# Mutating a nanobody against thiazole synthase

The target was a bacterial protein annotated as thiazole synthase, or possibly one domain of it. The site lay across its beta strands and neighboring loops, where hydrophobic side chains sat beside acidic ones.

Target sequence: MSETETHSVTVNGEHRRVAAGTTVAGLVGELGLDPARVAVERNLEIVPRSTLAQVLVEDGDDYEVVHFVGGG

The binder was a nanobody of 122 residues, starting from this sequence: EVQLVESGGGLVQPGGSLRLSCAASGFTSSRAPLGWFRQAPGQEREFVAWIFWRSGNAYYSDSAKGRFTISRDNAKNTVYLQMNSLKPEDTGVYFCAKMNDWLSDDPEDISWGQGTQVTVSS

This is the structural model for those sequences.
């Protein structure tokens, strides 16, 4: 099996590994969430929703993600 | 256990202002965001605003942008919603909400307050 380059990040205080080249939208999808329905902070800075698919996850990033819960 | 107590609701004329407060207790870490939802009669609860506790950054619904401001006082574990330019369509019960530490799309993973009534009527 190939060894895939990965990044180590923190999401809502818990460690997680993701493949290198993963976008922030991709990370949100791996959490089981819809990128269109979340607010994301990367290293205490807002990631505008329109840029989630373009911003790459970097090793050591600290994410806080909140889902806009208003319906099931 | 998390407890959220809202206050500041009331009756106000269109164009008026109210400031809602939510006193939060029962948690030792302020990692997850706090926020406000509202529910008009016969409607589902609607997102109004979140504030990220560590950063202080806020997110708003389209209906709240430009008229409402969410803020926090870390020393008092209190979140505020300043509501300006109120309209009759803003009428409803306003609930304070705290997301649990891990994100979930299940409403049972949100801690809710009891709500405070806001009525905008001439």

Numbering runs sequentially along each chain and follows no antibody scheme. All structures and binding effects were computed, not measured.

Initially, the binder's CDR2 loop laid Trp50, Phe52 and Tyr59 over a target patch including Ala39, Val66 and Phe68, while its Ser55 and Asn57 hydrogen-bonded to target Glu41. CDR3 reached target Leu31, Leu33, Val65 and His67. Each design was built on and compared with the baseline, the best design up to that point.

## Glutamine in place of Met99, serine in place of Asp105

Glutamine at 99 with serine at 105 was computed to be neutral. In CDR3, Gln99 rested against target His67 as methionine had, while Ser105 only grazed the target. Binder Phe52 added contacts with target Val40 and Ile46, but the baseline stayed.

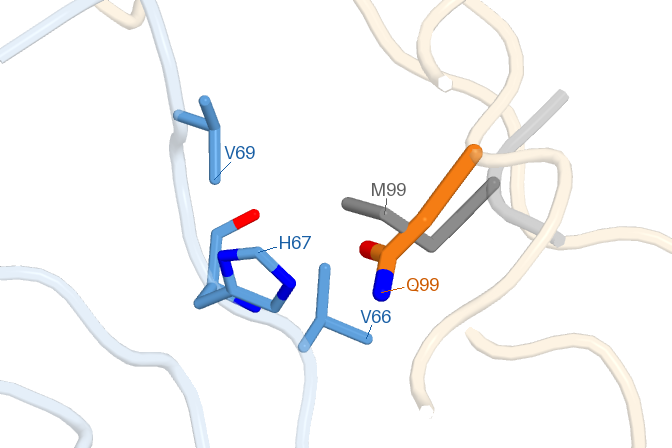
Glutamine (orange) in place of Met99 (gray), with target Val66, His67 and Val69 in blue. Only one of the repeated predictions is pictured each time, with dashes for its possible hydrogen bonds; the discussion ignores those that don't recur across predictions.

## Leucine in place of Trp102

Leucine at 102 made little predicted difference and was not kept. This CDR3 position traded target Leu31 for Val66, perhaps an even exchange of hydrophobic contacts.

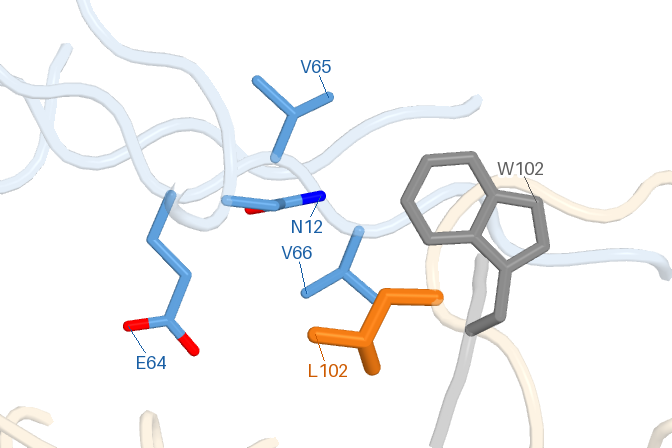
Leucine in place of Trp102 near target Asn12 and Val66, with the old binder laid onto the new pose.

## Threonine in place of Arg31

Threonine at 31, in CDR1, was computed to be neutral. Arginine had skimmed target Asn12, Gly13 and Glu64. Threonine hydrogen-bonded to the Gly13 backbone, which was not enough to displace the baseline.

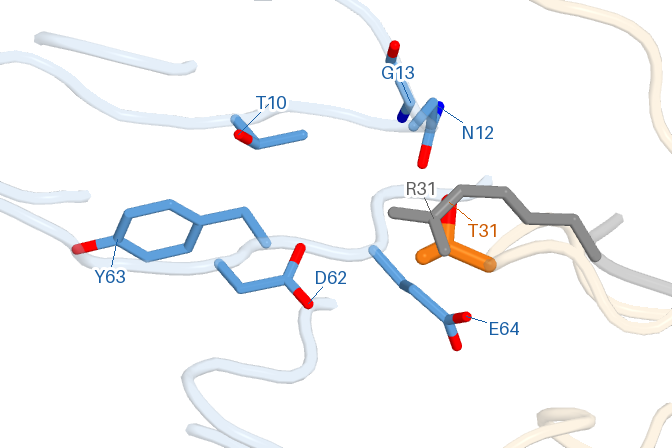
Threonine in place of Arg31, near target Asn12, Gly13 and Glu64.

## Arginine in place of Ser55, tyrosine in place of Asp105

Arginine at 55 with tyrosine at 105 left predicted binding about level, and neither was kept. In a shifted pose, position 55 exchanged its hydrogen bond to target Glu41 for one to the Leu44 backbone and a salt bridge with Glu45. Tyr105 reached target Leu31 and Leu33, whereas aspartate had lacked a steady partner. Gains and losses may have canceled.

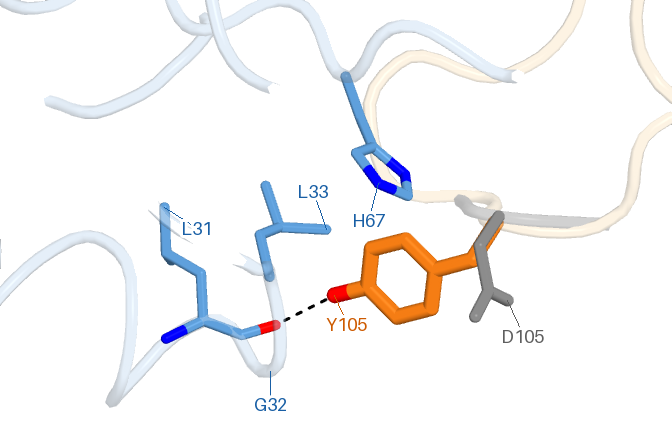
Tyrosine in place of Asp105, near target Leu31 and Leu33.

## Lysine in place of Pro33, leucine in place of Ser55

Lysine at 33 with leucine at 55 was computed to be unfavorable, and no reliable pose emerged. In CDR1, proline had touched target Val66, an unlikely partner for a charged lysine. Leucine, meanwhile, could not supply serine's hydrogen bond to target Glu41. Either mutation could have been responsible.

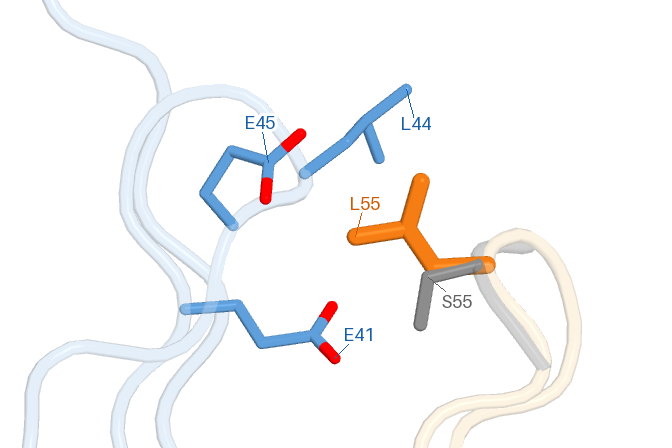
Leucine in place of Ser55 near target Glu41 and Leu44, with the variant laid onto the earlier pose.

## Tryptophan in place of Ser104

The design with tryptophan at 104 was computed to be on a par with the baseline, which stood. Serine had made no lasting contact, and even the large indole only brushed target Val66, His67 and Val69, suggesting a peripheral part of CDR3.

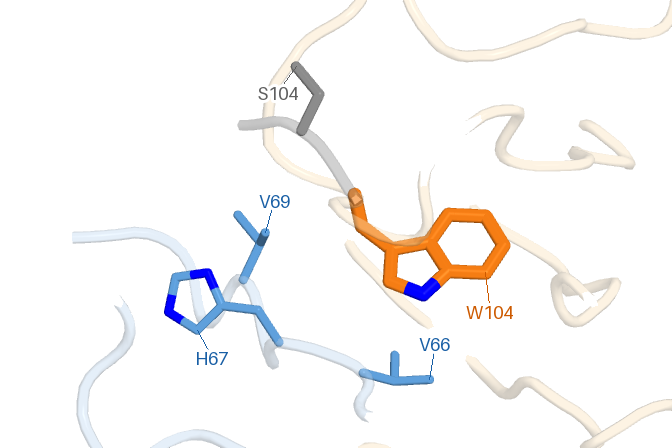
Tryptophan in place of Ser104 near target Val66, His67 and Val69, with the old binder laid onto the new pose.

## Methionine in place of Tyr59

Methionine at 59 had no clear computed effect and was set aside. It preserved tyrosine's contacts with target Ala39 and Phe68 but lost Ile46, and the binder's framework Phe47 left Phe68. A flexible hydrophobic chain apparently sufficed here.

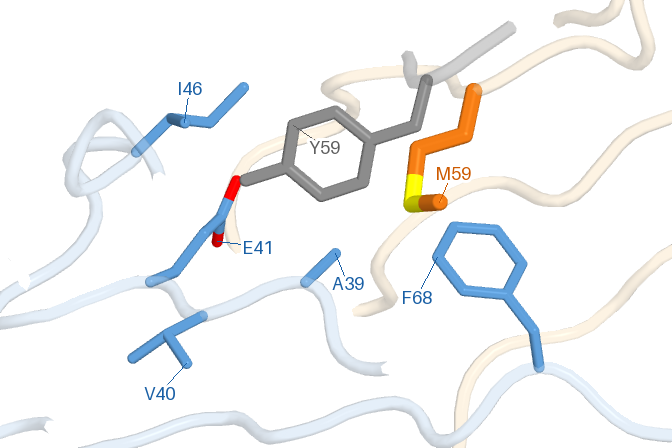
Methionine in place of Tyr59, near target Ala39, Ile46 and Phe68.

## Tyrosine in place of Phe52

Tyrosine at 52 was computed to be unfavorable, and the binder could not be placed with confidence. Phenylalanine had nestled among target Ala39, Glu41, Glu64 and Val66. The added hydroxyl may have been crowded there, or costly to bury.

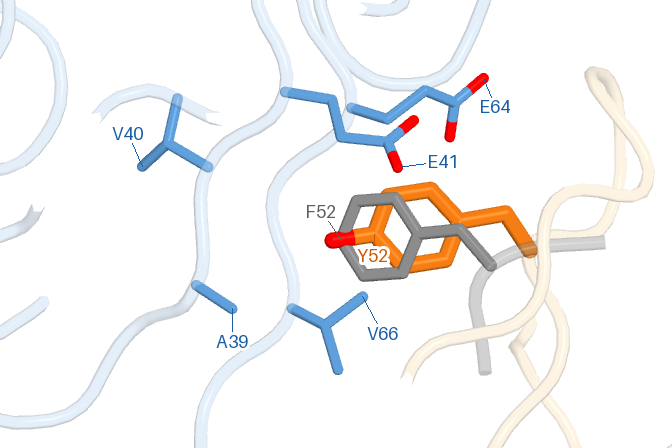
Tyrosine in place of Phe52, near target Ala39, Glu41, Glu64 and Val66.

## Valine in place of Trp102

With valine at 102, the prediction hardly moved and the baseline stayed. Tryptophan's contact with target Leu31 gave way to glancing ones with Asn12, Val65 and His67, and binder Pro33 lost target Val66. The large ring seemed dispensable.

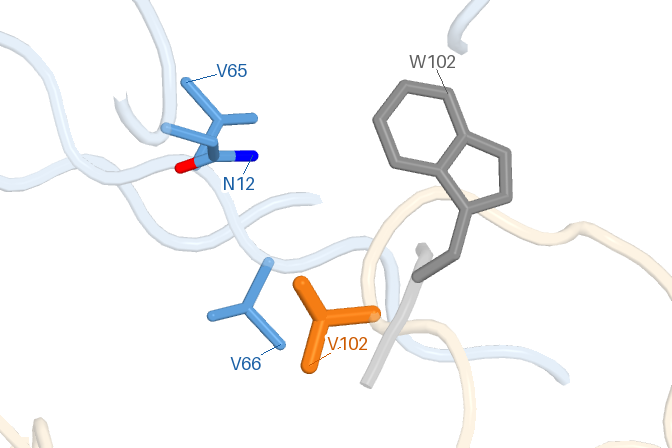
Valine in place of Trp102 near target Asn12, Val65 and Val66, with the old binder laid onto the new pose.

## Glutamine in place of Asn57, arginine in place of Tyr59

Together, glutamine at 57 and arginine at 59 were computed to be unfavorable, leaving the pose uncertain. The longer glutamine may have disturbed asparagine's hydrogen bond to target Glu41. Alternatively, arginine's charge may have suited target Ala39, Ile46 and Phe68 less well than tyrosine's ring had.

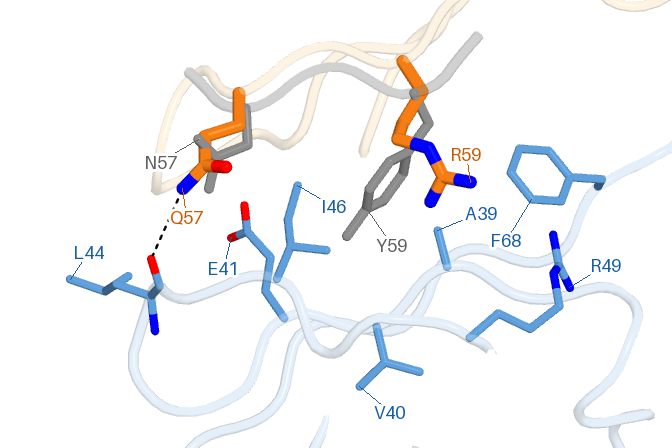
Glutamine in place of Asn57 and arginine in place of Tyr59, near target Glu41, Ile46 and Phe68.

## Phenylalanine in place of Tyr59

Phenylalanine at 59 was computed to be neutral and was not adopted. The ring still lay against target Ala39 and Ile46, though no longer Phe68. Tyrosine's hydroxyl appeared to matter little in this baseline.

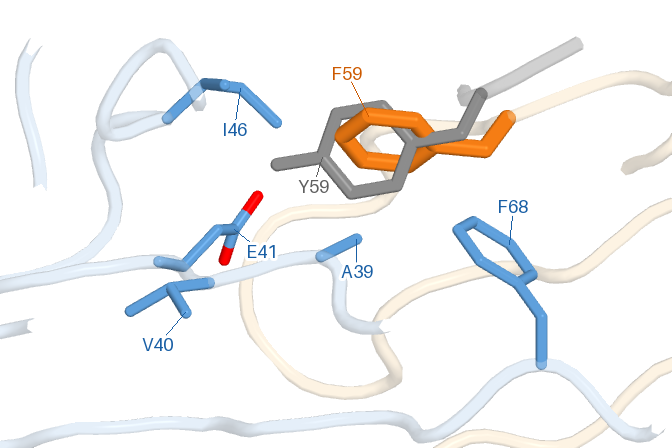
Phenylalanine in place of Tyr59, near target Ala39, Ile46 and Phe68.

## Tryptophan in place of Phe52, phenylalanine in place of Asp101

Tryptophan at 52 with phenylalanine at 101 produced a computed tie, so the starting design remained the baseline. Trp52 retained the old ring's partners and added target Val40. Phe101 pressed against target Asn12, Val65 and Val66, where aspartate had just reached Asn12. The contacts did not explain why this extra packing brought no gain.

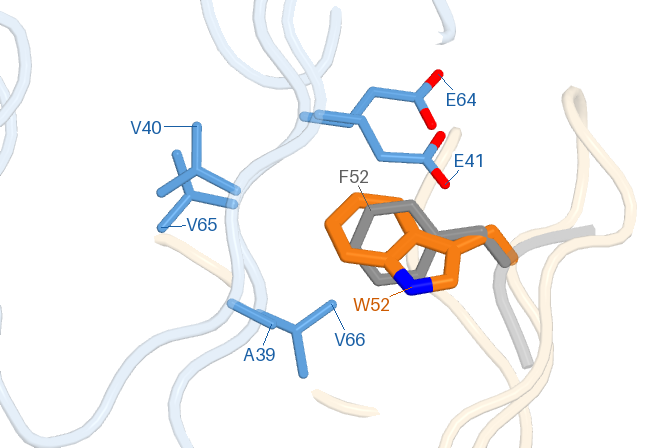
Tryptophan in place of Phe52, near target Val40, Glu41 and Val66.

## Glutamine in place of Asp105

Glutamine at 105 was computed to be neutral and was dropped. Unlike the unengaged aspartate, it hydrogen-bonded to the target's Gly32 backbone and touched Leu33 and His67. Binder Met99 lost its own contact with His67, possibly offsetting this.

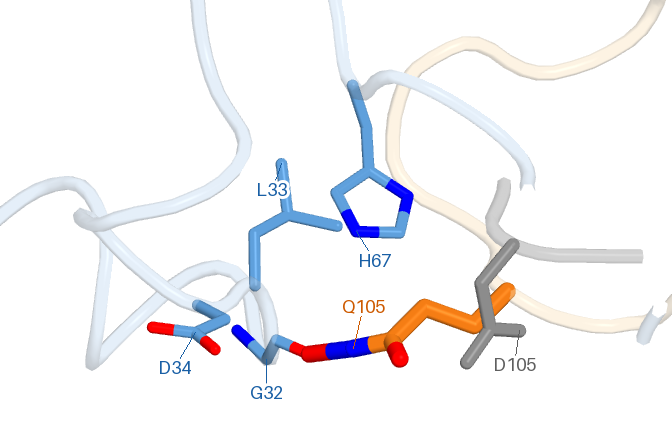
Glutamine in place of Asp105, near target Gly32, Leu33 and His67.

## Lysine in place of Met99, leucine in place of Trp102

Lysine at 99 with leucine at 102 was computed to be favorable, and both entered the baseline. The pose shifted, moving position 99 from target His67 to Val66. Position 102 left target Leu31 for Asn12 and Val66, and its backbone hydrogen-bonded to that of His67, as neighboring strands do in a sheet. Leucine alone had been neutral, so the gain probably came from lysine or from the combination.

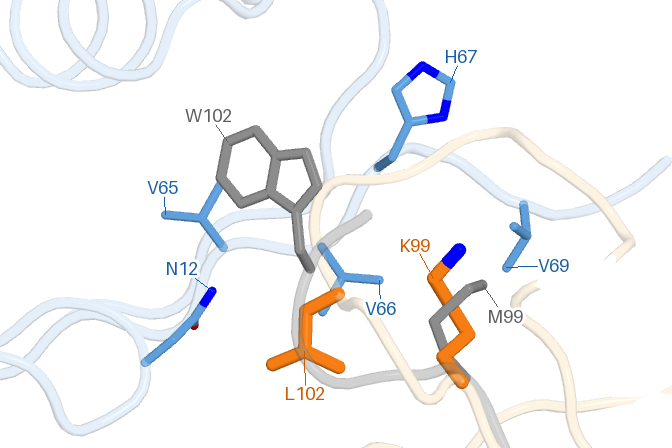
Lysine in place of Met99 and leucine in place of Trp102 near target Asn12, Val66 and His67, with the old binder laid onto the new pose.

## Leucine in place of Phe52

The design with leucine at 52 was computed to be favorable and became the baseline. Leucine kept target Glu41, Glu64 and Val66 as partners and swapped Ala39 for Phe68. Binder Tyr59 and Lys99 also reached Phe68, although binder Arg31 lost salt bridges it had by then formed with target Asp62 and Glu64. The smaller side chain may have let the hydrophobic surfaces settle together.

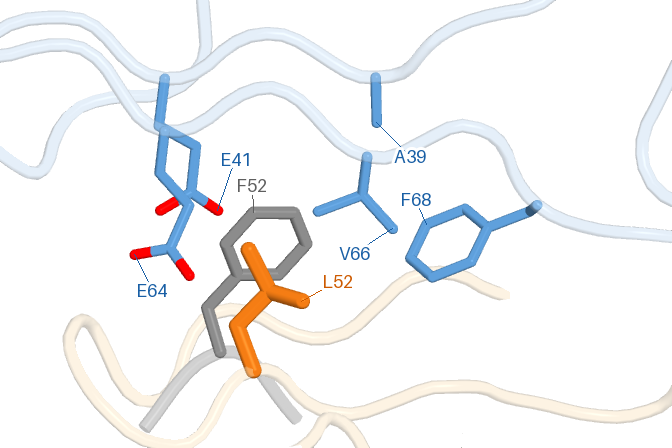
Leucine in place of Phe52, near target Glu41, Val66 and Phe68.

## Valine in place of Pro33

Valine at 33 was computed to be strongly favorable and was carried forward. Proline had by now only grazed target Val66 and Phe68, whereas valine sat against Val66. Nearby, binder Arg31 gained contacts with target Asn12 and Gly13 and recovered its Asp62 salt bridge, though binder Lys99 and Leu102 gave up some packing. Removing proline's backbone constraint may have helped CDR1 fit.

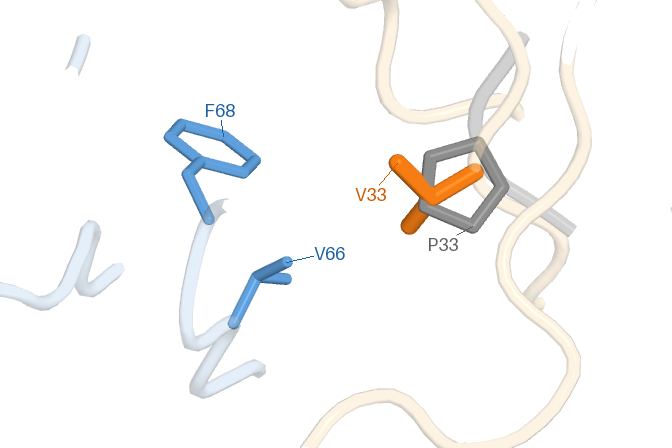
Valine in place of Pro33, near target Val66 and Phe68.

## Tyrosine in place of both Arg54 and Lys99

Tyrosines at 54 and 99 were computed to be strongly unfavorable. In CDR2, Tyr54 still touched target Leu44 and Glu64 but lacked arginine's salt bridges to Asp62 and Glu64. Tyr99 retained lysine's hydrogen bond to the target's His67 backbone and added packing. Losing charge beside the acidic patch was a plausible cause, but neither mutation was tried alone.

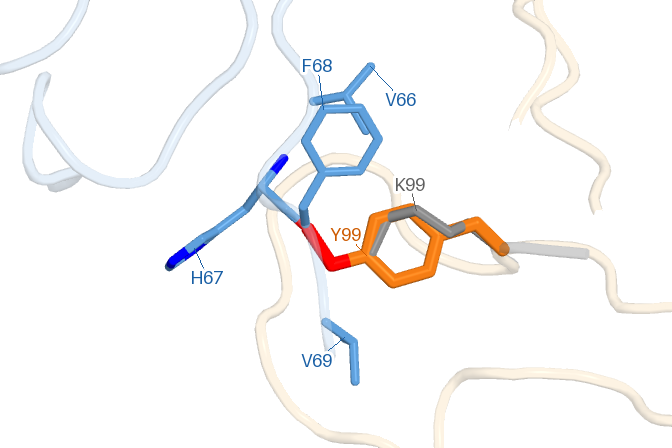
Tyrosine in place of Lys99, near target Val66, His67 and Val69.

## Arginine in place of Leu52, threonine in place of Leu102

Pairing arginine at 52 with threonine at 102 was computed to be unfavorable by a wide margin. Arg52 kept leucine's contacts with target Glu41 and Val66, adding a Glu64 salt bridge and hydrogen bonds to the target backbone. These may not have repaid the cost of burying a charge. Thr102 kept its backbone bond to target His67 but lost Asn12, while binder Leu103 lost its hydrogen bond to His67, so either mutation could have contributed.

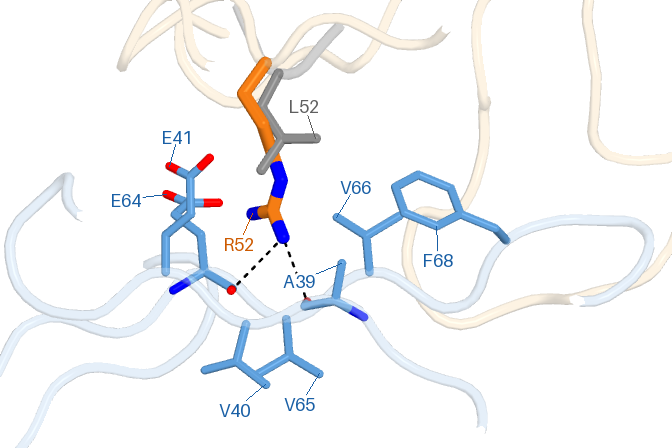
Arginine in place of Leu52, near target Ala39, Glu41, Glu64 and Val66.

## Serine in place of Asp106

Serine at 106 was computed to be neutral, leaving the baseline unchanged. Aspartate at this CDR3 position had lacked a steady partner, and serine scarcely reached target Val69. Binder Phe47 lost contact with target Gly72 at no evident cost.

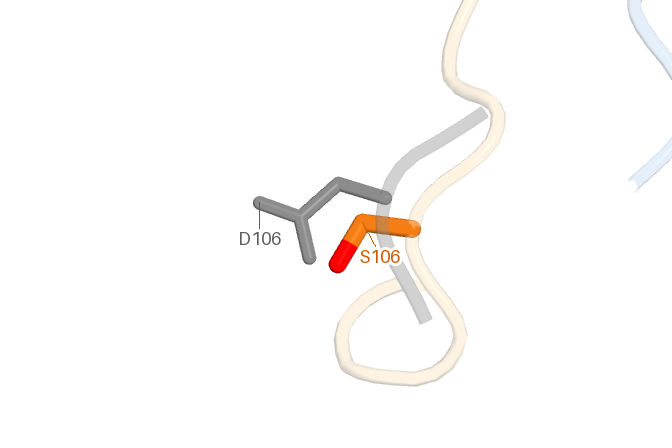
Serine in place of Asp106, with no target residue close enough to draw.

## The final design

The best design carried valine in place of Pro33, leucine in place of Phe52, lysine in place of Met99 and leucine in place of Trp102. It was computed to be far more favorable than the start, with moderate confidence in its predicted interface.

Final sequence: EVQLVESGGGLVQPGGSLRLSCAASGFTSSRAVLGWFRQAPGQEREFVAWILWRSGNAYYSDSAKGRFTISRDNAKNTVYLQMNSLKPEDTGVYFCAKKNDLLSDDPEDISWGQGTQVTVSS

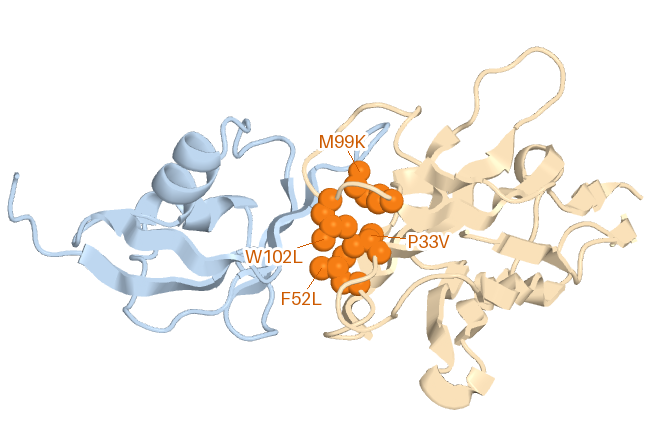
The final complex, with the target pale blue, the binder pale orange and the mutated side chains as orange spheres.

## What this target wants from a binder

The predictions favored modest aliphatic side chains over target Val66, namely valine at binder position 33 and leucine at 52. Beside them, binder Trp50 covered target Phe68, and binder Tyr59 covered target Ala39 and Ile46. Phenylalanine and methionine were also tolerated at 59 in the starting design.

Around this core, the favored design met target Asp62 and Glu64 with arginines at 31 and 54, and target Glu41 with hydrogen bonds from Ser55, Asn57 and Tyr59. In CDR3, the predictions favored Lys99 together with Leu102, both of which joined Leu103 in hydrogen-bonding to target His67.

Extra contacts from binder positions 104 to 106 brought no predicted gain. The predictions argued against tyrosine at 52 and, less certainly because the mutations came in pairs, against putting charges on the hydrophobic patch or removing the positive charge beside the acidic one.